User: What surface does this 65-residue minibinder cover on its target, a class I SAM-dependent methyltransferase from Desertihabitans?

Target: MQTNKSPDPSARVMPWSEFERLRSAVLAELGGTVLDLGAGDGSRRRPLPAAQRWIGLEPDPRLAARLRRRTTGRDRVLEARAEDIPLPDASVDAVLCSFVLCSVDDPATALVEAQRLVTPATRLLDHGCRPTRDSETELRRSGLVLRSLQRLEVPVVAGWRVPLVLGLATRP

Starting binder: MSLRERAKEKLRALREFLRKAGMLHVPYLEAPYKDDDGNEYRLEVNSGKIKLSVYDSDGNLILKI

A model of the two together, with the target as the first chain:
């Protein structure tokens, strides 16, 4: 009997270290100013080249304040929701969505904001959950051109896999 | 081992994985799992709060830790 859930036979099973390498490779190709939706602890800043500018979005005031203490140079932290971002149109070169589209109240509005902010479109989508929210469907409905999408499962403890999506999209 | 004991063991292992992966503070993460008896476990991480719920094969909540 199967000891874990695997309802998507198209999903690749890979260890966390391989997922990290795939994500880092995509992050290394981003240029210019990157807006990181749901910045959390800021761990996704490290794989970006030091010359790039990173703007971390974190709606929780305590997490944002803590992250600002560790943020240096031209990097910034914005305390805002992904659905309403206080930045001008066409002011960033890429948007990074890590574990955000499955957690925000209105993913469609967050994608409209991402499209407004870039003059090339969202380049990375990294999600931590598929079963109750389908970020793939939201991406396909958004008008973005989906360049790649990988459905993944990462084993984390005996028999238990975390379903993830790693996607890359651009503006038409 | 009892359902509660099995669930606590899984929660401990998952918490350690999330810490190692730098994912304890993600805005949201769900990771469902179904065991051999048909019980569905739901791990939810939401702004640093971790919740593990277990539902039987009929969808009834039978454990939360």
């Amino acid at each position: 009997m199967q000891t874990n859930k695997s309802p998507d036979p198209s999903a690749r099973v890979m260890p966390w270290s391989e997922f990290e390498r795939l994500r880092s490779a995509v992050l290394a190709e981003l240029g210019g100013t990157v807006l990181d939706l749901g910045a959390g602890d800021g761990s996704r800043r490290r794989p970006l080249p030091a010359a790039q500018r990173w703007i971390g979005l974190e709606p929780d005031p305590r997490l944002a304040a803590r992250l600002r203490r560790r943020t240096t140079g031209r990097d910034r932290v914005l305390e805002a929701r992904a659905e309403d971002i206080p930045l001008p149109d066409a002011s960033v070169d890429a948007v990074l969505c890590s574990f955000v589209l499955c957690s925000v109240d209105d993913p469609a509005t967050a994608l409209v904001e991402a499209q407004r902010l870039v003059t090339p479109a969202t380049r990375l989508l990294d999600h931590g959950c598929r079963p109750t929210r389908d970020s793939e469907t939201e991406l396909r409905r958004s008008g973005l051109v989906l360049r790649s999408l990988q459905r993944l499962e990462v084993p984390v403890v005996a028999g238990w896999r975390v379903p993830l999506v790693l996607g890359l999209a651009t503006r038409p | 081992m009892s359902l509660r004991e099995r669930a606590k063991e899984k929660l401990r292992a998952l918490r350690e994985f999330l810490r190692k992966a730098g994912m304890l503070h993600v805005p949201y993460l769900e990771a469902p799992y179904k065991d051999d008896d048909g019980n569905e476990y739901r791990l939810e991480v939401n702004s640093g709060k971790i919740k593990l719920s277990v539902y039987d094969s009929d969808g009834n909540l039978i454990l939360k830790i």

Model: It covers a largely nonpolar patch. The binder's first helix lies against target Trp16, Val156, Val157 and Trp160, while its first strand runs past target Phe99, Ser103, Pro131, Thr132 and Val162. All structures here are models, and every effect on binding is computed from them, not measured.

User: Binder Val26 is in a loop, resting on target Phe99. What does V26L do?

Model: The edit is predicted to be neutral. Leu26 keeps the Phe99 contact, so either aliphatic side chain seems to serve. The starting design remains the current lead.

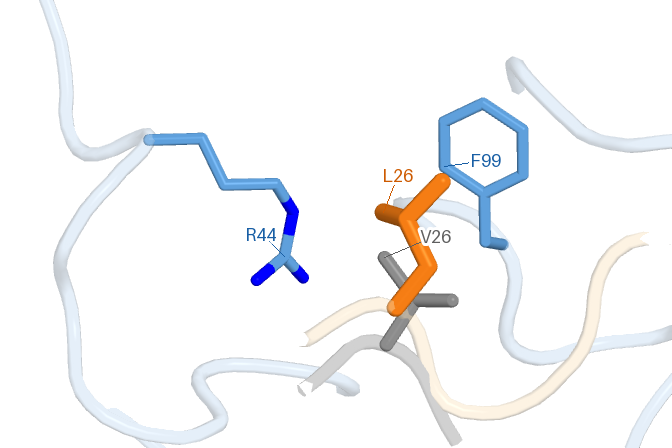
V26L near target Arg44 and Phe99, with the old side chain gray, the new one orange and target residues blue. In every panel, a dashed line is a polar contact in that particular model; the discussion ignores those that don't recur across predictions.

User: What about F17H, E30M and Y33E together? Helix residue Phe17 touches target Trp16 and Val156. On the first strand, Glu30 hydrogen-bonds to target Thr132, and Tyr33 lies on target Gly159 and Trp160.

Model: This design is expected to be a weaker binder. It has no reliable pose. Making two aromatic contacts more polar may be the cost, though no edit is isolated.

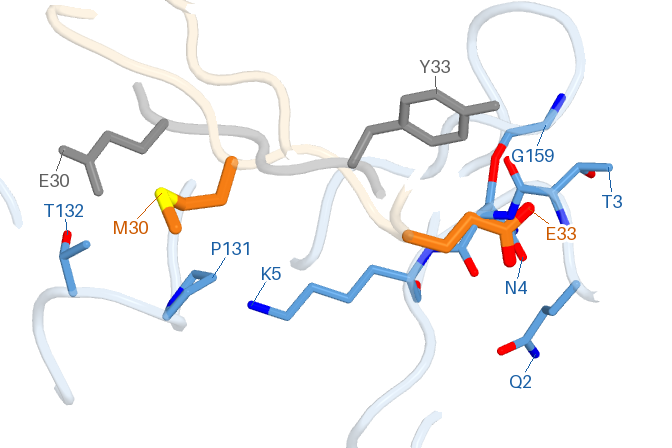
E30M and Y33E overlaid on the earlier pose, near target Lys5, Pro131, Thr132 and Gly159.

User: Strand residue Tyr28 sits against target Ser103. How does Y28F fare?

Model: The prediction is neutral, so the current lead stays. Phe28 still meets Ser103, suggesting that the hydroxyl contributes little.

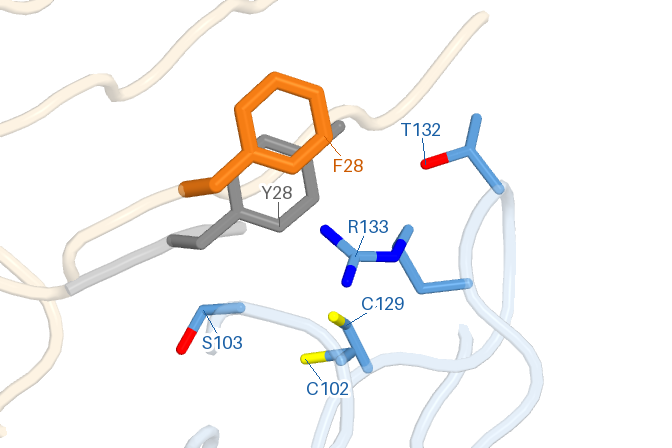
Y28F with target Cys102, Ser103 and Thr132.

User: And L14H, where the helix leucine contacts target Val156, Val157 and Trp160?

Model: It is predicted to be deleterious. No convincing pose emerges, probably because polar histidine is a poor partner for these greasy side chains.

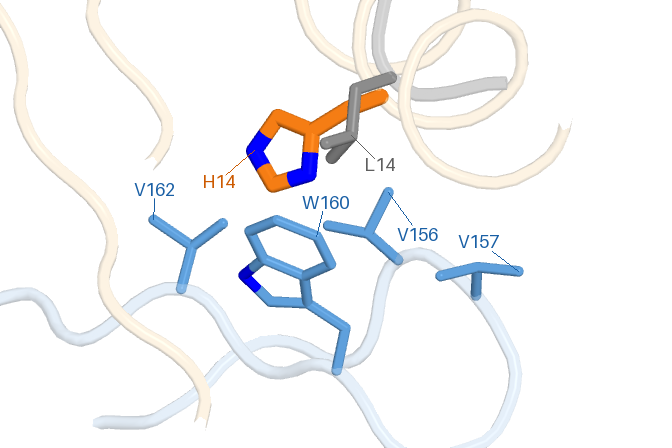
L14H beside target Val156, Val157, Trp160 and Val162.

User: Suppose E30M is paired with S47R. Glu30 has its hydrogen bond to target Thr132, and loop residue Ser47 has no lasting contact.

Model: Expect a stronger binder; both edits enter the current lead. Met30 gives up the hydrogen bond and rests on target Pro131, while Arg47 forms a salt bridge with target Glu58 and touches Leu63. Binder Pro27 gains target Gly38 and Val100, and binder Tyr28 bonds backbone to backbone with target Phe99. The new charge pair plausibly helps, but the two edits cannot be separated.

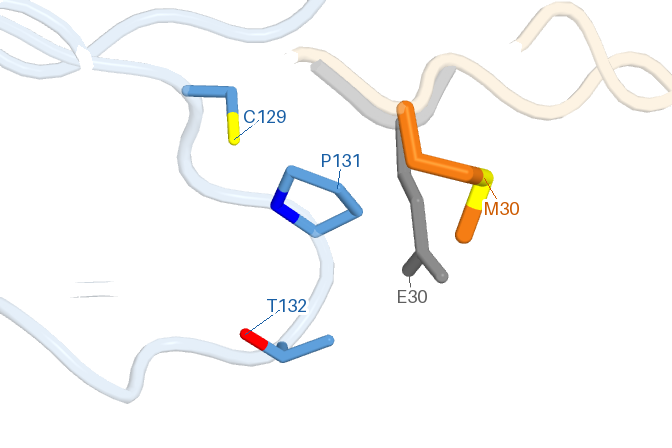
E30M near target Cys129, Pro131 and Thr132.

User: What happens with P27A, P32D and L43D? Loop residue Pro27 touches target Gly38, Phe99 and Val100. Strand residue Pro32 meets target Pro131 and Pro163, with a backbone hydrogen bond to Trp160, which Leu43 contacts from the second strand.

Model: The combination is predicted to be strongly deleterious. The model cannot place the binder confidently. Putting carboxylates against nonpolar surface is likely costly, and losing the prolines may loosen the backbone.

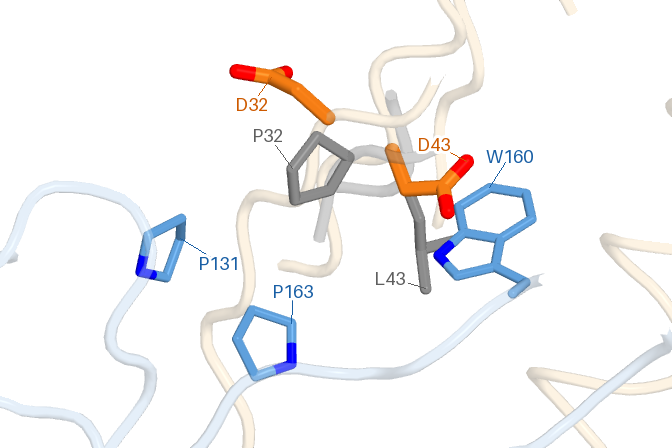
P32D and L43D overlaid on the earlier pose, with target Pro131, Trp160 and Pro163.

User: How about Y33K alone, replacing the ring on target Gly159 and Trp160?

Model: A much weaker binder is expected. Lys33 still touches Trp160 and hydrogen-bonds to the backbone of target Ala158, but the pose shifts and binder Lys10 loses Trp160. A flexible chain apparently cannot stand in for the broad, flat ring.

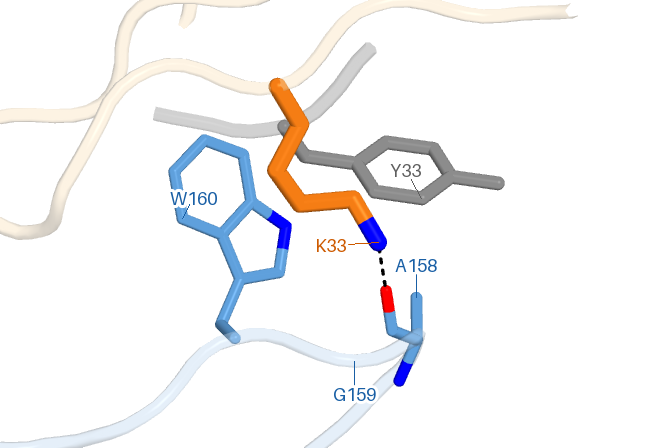
Y33K by target Ala158, Gly159 and Trp160, with the old binder overlaid on the new pose.

User: Consider L14R, Y28W and R47E. Leu14 contacts target Val156 and Trp160, Tyr28 meets target Phe99, Cys102 and Ser103, and Arg47 pairs with target Glu58.

Model: Together they are predicted to be highly deleterious, and no dependable pose results. Arg14 would bring charge into a hydrophobic patch, Glu47 could repel Glu58, and Trp28 might crowd its site. Any of these could be responsible.

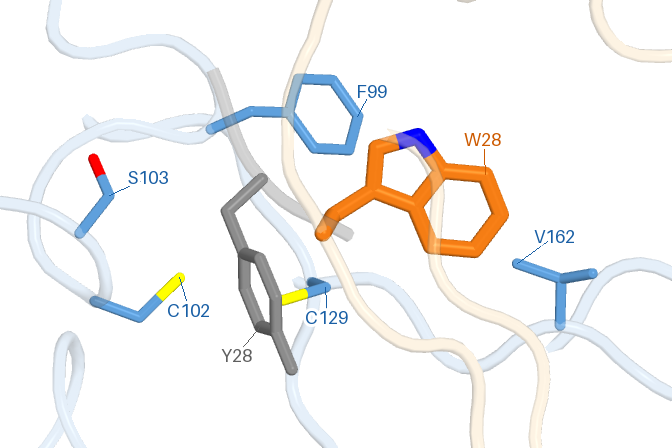
Y28W overlaid on the earlier pose, among target Phe99, Cys102 and Ser103.

User: What do F17K and Y33E do? Phe17 now touches target Trp16, Val154 and Val156, and Tyr33 covers target Gly159 and Trp160.

Model: This design is expected to bind far more weakly. In a shifted pose, Lys17 contacts only target Val157, and Glu33 has no persistent partner. Charged groups probably cannot replace the rings' nonpolar packing.

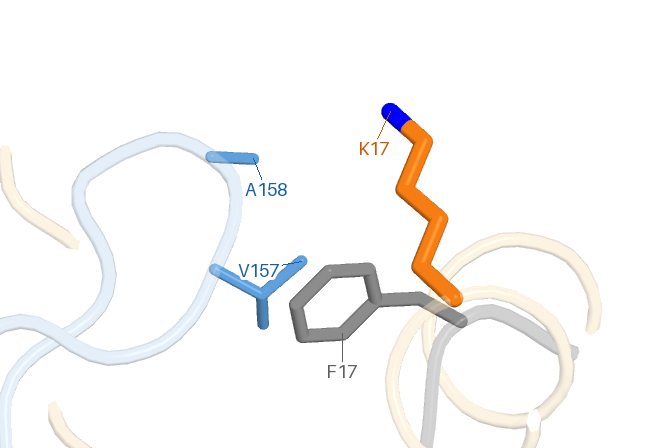
F17K near target Val157 and Ala158, with the old binder overlaid on the new pose.

User: And F17H with L29N? Phe17 has those same partners, and strand residue Leu29 leans on target Phe99.

Model: The predicted effect is severely deleterious. The binder's placement becomes uncertain, perhaps because both edits turn hydrophobic contacts polar.

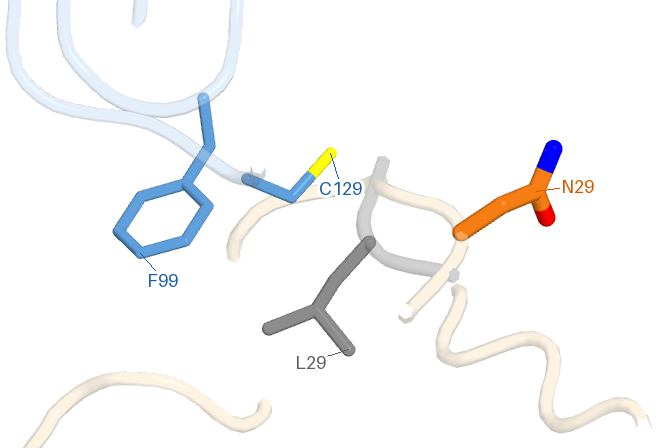
L29N overlaid on the earlier pose, beside target Phe99 and Cys129.

User: In the helix, Lys10 lies along target Trp160, and Leu14 touches Trp160 and Val156. What comes of K10D with L14M?

Model: The result is expected to be a weaker binder. Met14 retains both partners, but Asp10 only grazes target Val157, Ala158 and Trp160, and binder Tyr28 loses its backbone bond to target Phe99. The short aspartate is the likelier cause, since it lacks lysine's long hydrocarbon stem.

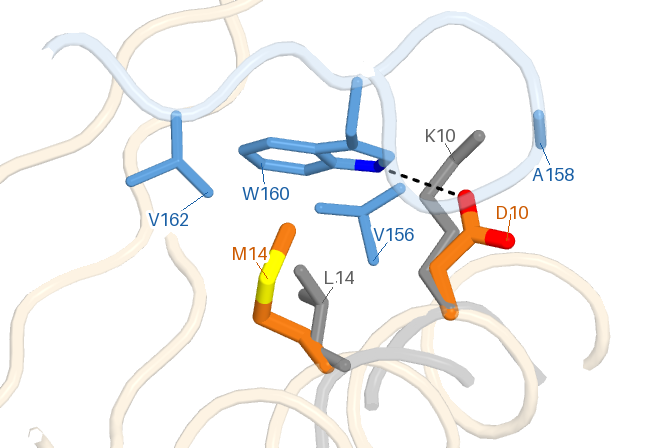
L14M and K10D with target Val156, Ala158, Trp160 and Val162.

User: What of A21L and M30I? Helix residue Ala21 touches target Trp16, and Met30 rests on target Pro131.

Model: The pair is predicted to be very deleterious. With no trustworthy pose, the contacts offer no explanation. Both positions stay nonpolar, so side-chain shape may matter.

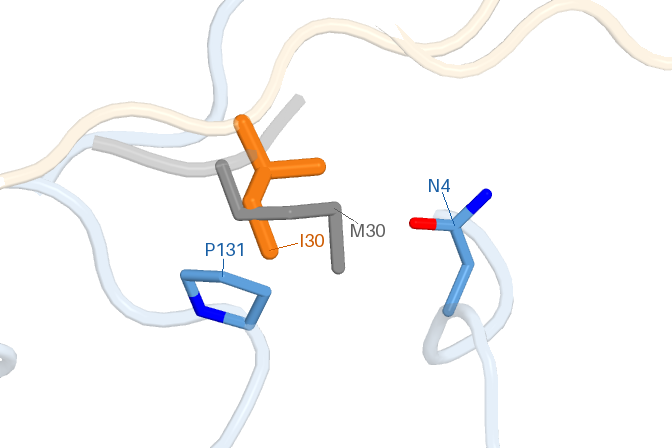
M30I near target Asn4 and Pro131.

User: Take K10V with A31Y. Lys10 contacts target Trp160, and strand residue Ala31 contacts target Val162.

Model: Weaker binding is expected. Val10 keeps Trp160, while Tyr31 meets target Pro131, Val162 and Pro163 and hydrogen-bonds to the Pro163 backbone. However, the pose moves, and binder Met23, Val26 and Pro27 lose contacts. The large ring may gain local packing by displacing the neighboring loop.

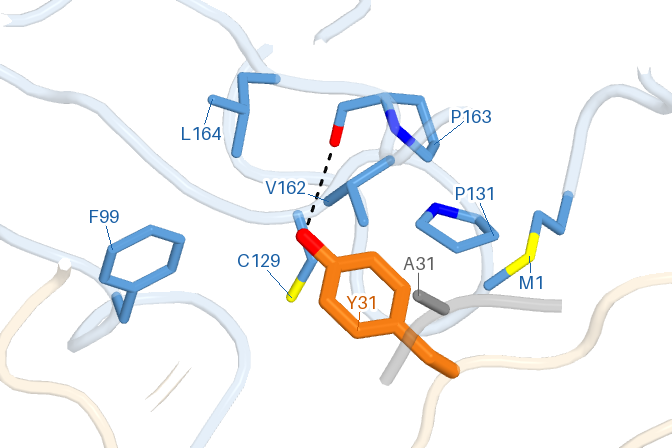
A31Y among target Phe99, Pro131, Val162 and Pro163.

User: What does A21Q do by itself, at the alanine touching target Trp16?

Model: It is predicted to be beneficial and joins the current lead. Gln21 lies against Trp16 and hydrogen-bonds to it, and also makes a backbone hydrogen bond with target Arg44. Binder Lys10 gains hydrogen bonds to target Ala158 and Trp160. Glutamine likely suits this spot because it offers both packing and a polar tip.

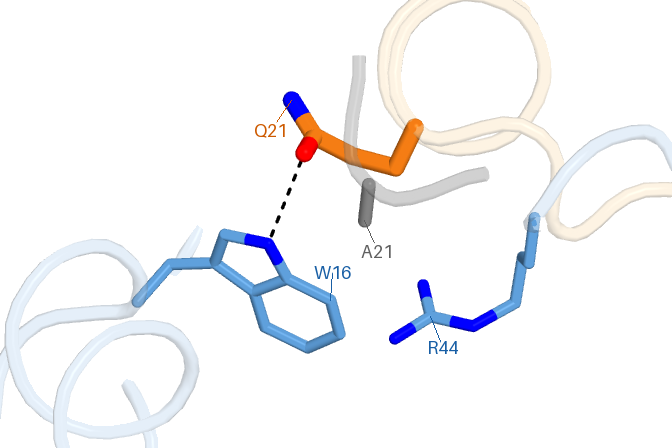
A21Q with target Trp16 and Arg44.

User: How do F17H and E40R fare? Phe17 now contacts target Trp16, Val156 and Val157, while Glu40, on the second strand, just brushes target Thr3.

Model: They are expected to give a much weaker binder. No credible pose is found. Since Glu40 is peripheral and F17H recurs in designs predicted to be weaker, losing the phenyl ring is the main suspect.

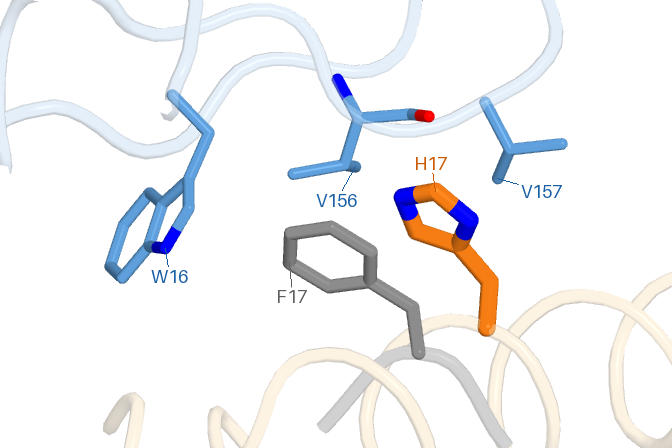
F17H against target Trp16, Val156 and Val157.

User: What about M30F, E40L and G59F? Met30 now only skims target Gly128, Cys129, Val162 and Pro163. Glu40 brushes target Thr3, and loop residue Gly59 brushes target Met1.

Model: This set is predicted to be strongly deleterious. Phe30 hardly reaches Pro163, and Leu40 and Phe59 find no stable partner. Binder Gln21 and Met23 lose target Arg44, and binder His25 loses target Asp41. The added bulk seems to buy no packing, though why those distant contacts go is unclear.

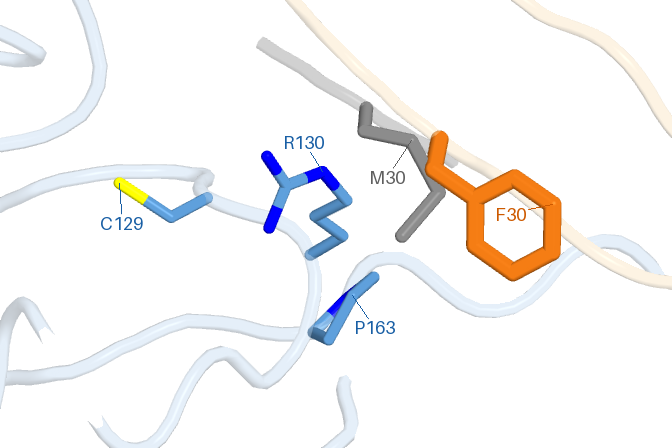
M30F near target Cys129, Arg130 and Pro163.

User: And F17Y, L29F and A31I? Phe17 meets target Trp16, Val156 and Val157, Leu29 meets target Phe99 and Val162, and Ala31 now touches target Trp160.

Model: A far weaker binder is expected. Tyr17 hydrogen-bonds to the backbone of target Pro155 but leaves Trp16, Phe29 loses Phe99, and Ile31 contacts Trp160 and Val162. The pose shifts, breaking hydrogen bonds from binder Lys10 and Gln21. Enlarging all three side chains may overfill a snug interface.

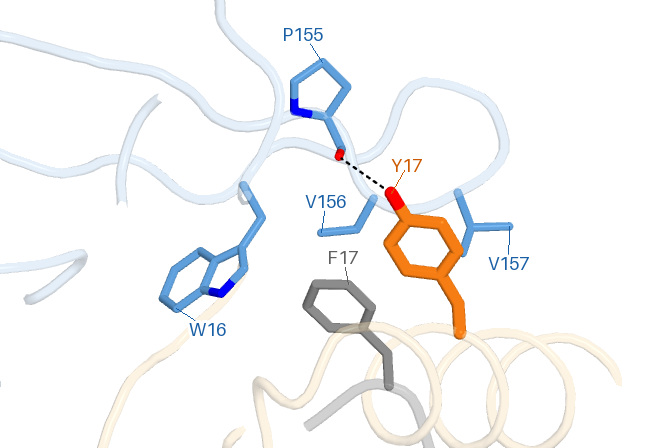
F17Y with target Trp16, Pro155, Val156 and Val157.

User: What follows from L14M, K34Y and G38W? Leu14 touches target Trp160, while Lys34 and Gly38, on the binder's first and second strands, have no regular contact.

Model: These edits are predicted to be beneficial, and all pass into the current lead. Met14 contacts target Val156 as well as Trp160. Tyr34 and Trp38 lie against target Lys5, and Trp38 also reaches target Gln2. The rings probably extend the interface onto the target's N-terminal segment, although no edit can be credited alone.

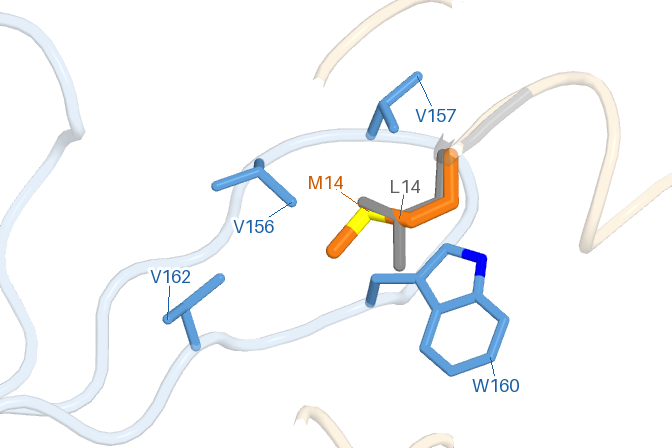
L14M among target Val156, Val157, Trp160 and Val162.

User: How about G22H, Y33L and W38Y? Loop residue Gly22 grazes target Ser43 and Arg44, Tyr33 covers target Gly159 and Trp160, and Trp38 meets target Gln2 and Lys5.

Model: The prediction is sharply deleterious. His22 makes no lasting contact, Leu33 keeps only Trp160, and Tyr38 scarcely reaches Lys5. The pose moves, and binder Gln21 and Met23 lose Arg44. Smaller side chains at 33 and 38 likely cover too little, and replacing glycine may strain the loop.

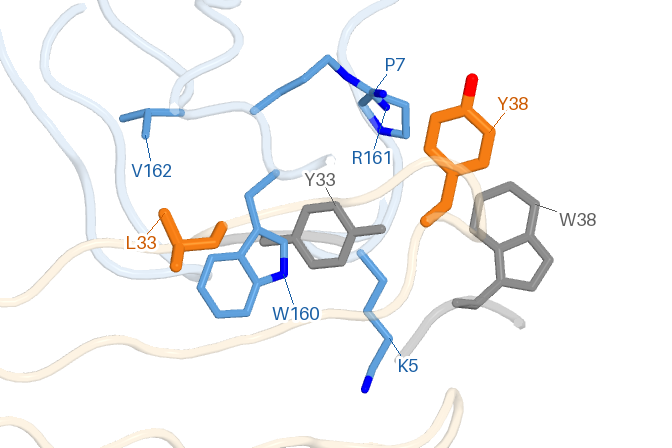
Y33L and W38Y near target Lys5, Pro7 and Trp160, with the old binder overlaid on the new pose.

User: Which design is best overall?

Model: The one carrying L14M, A21Q, E30M, K34Y, G38W and S47R. It is expected to be a much stronger binder than the starting design, and its interface is modelled with confidence.

Final binder: MSLRERAKEKLRAMREFLRKQGMLHVPYLMAPYYDDDWNEYRLEVNRGKIKLSVYDSDGNLILKI

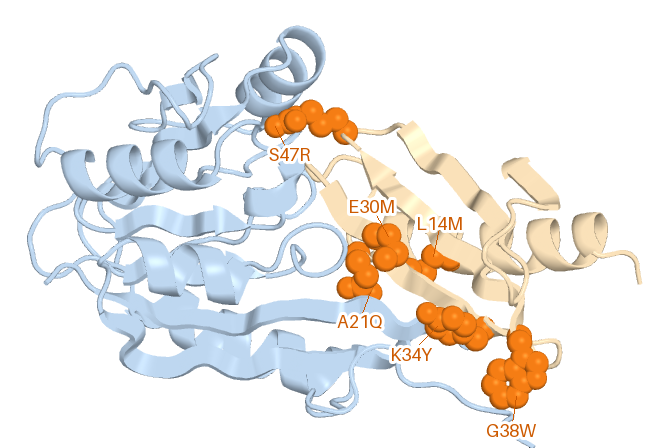
The final complex, with the target pale blue, the binder pale orange and side chains changed from the start as orange spheres.

User: What does this target want from a binder?

Model: The predictions favor a nonpolar center. Target Trp160 is surrounded by binder Lys10, Met14, Tyr33, Tyr41, Leu43 and Leu52, with a long side chain preferred at 10, leucine or methionine at 14 and tyrosine at 33. Binder Phe17 covers target Trp16, Val156 and Val157. Around target Phe99, the binder keeps Pro27 and Leu29, and tolerates valine or leucine at 26 and tyrosine or phenylalanine at 28.

At the edges, the predictions favor binder Gln21 hydrogen-bonding to target Trp16. They also support Arg47 facing target Glu58, Met30 by target Pro131, and rings at 34 and 38 against target Lys5, though only as parts of combined edits. They disfavor histidine at 14 and lysine at 33 and, less certainly, any replacement tried for Phe17, aspartate at 10, 32 or 43, and extra bulk at 29 to 31, where new contacts can come with a displaced binder.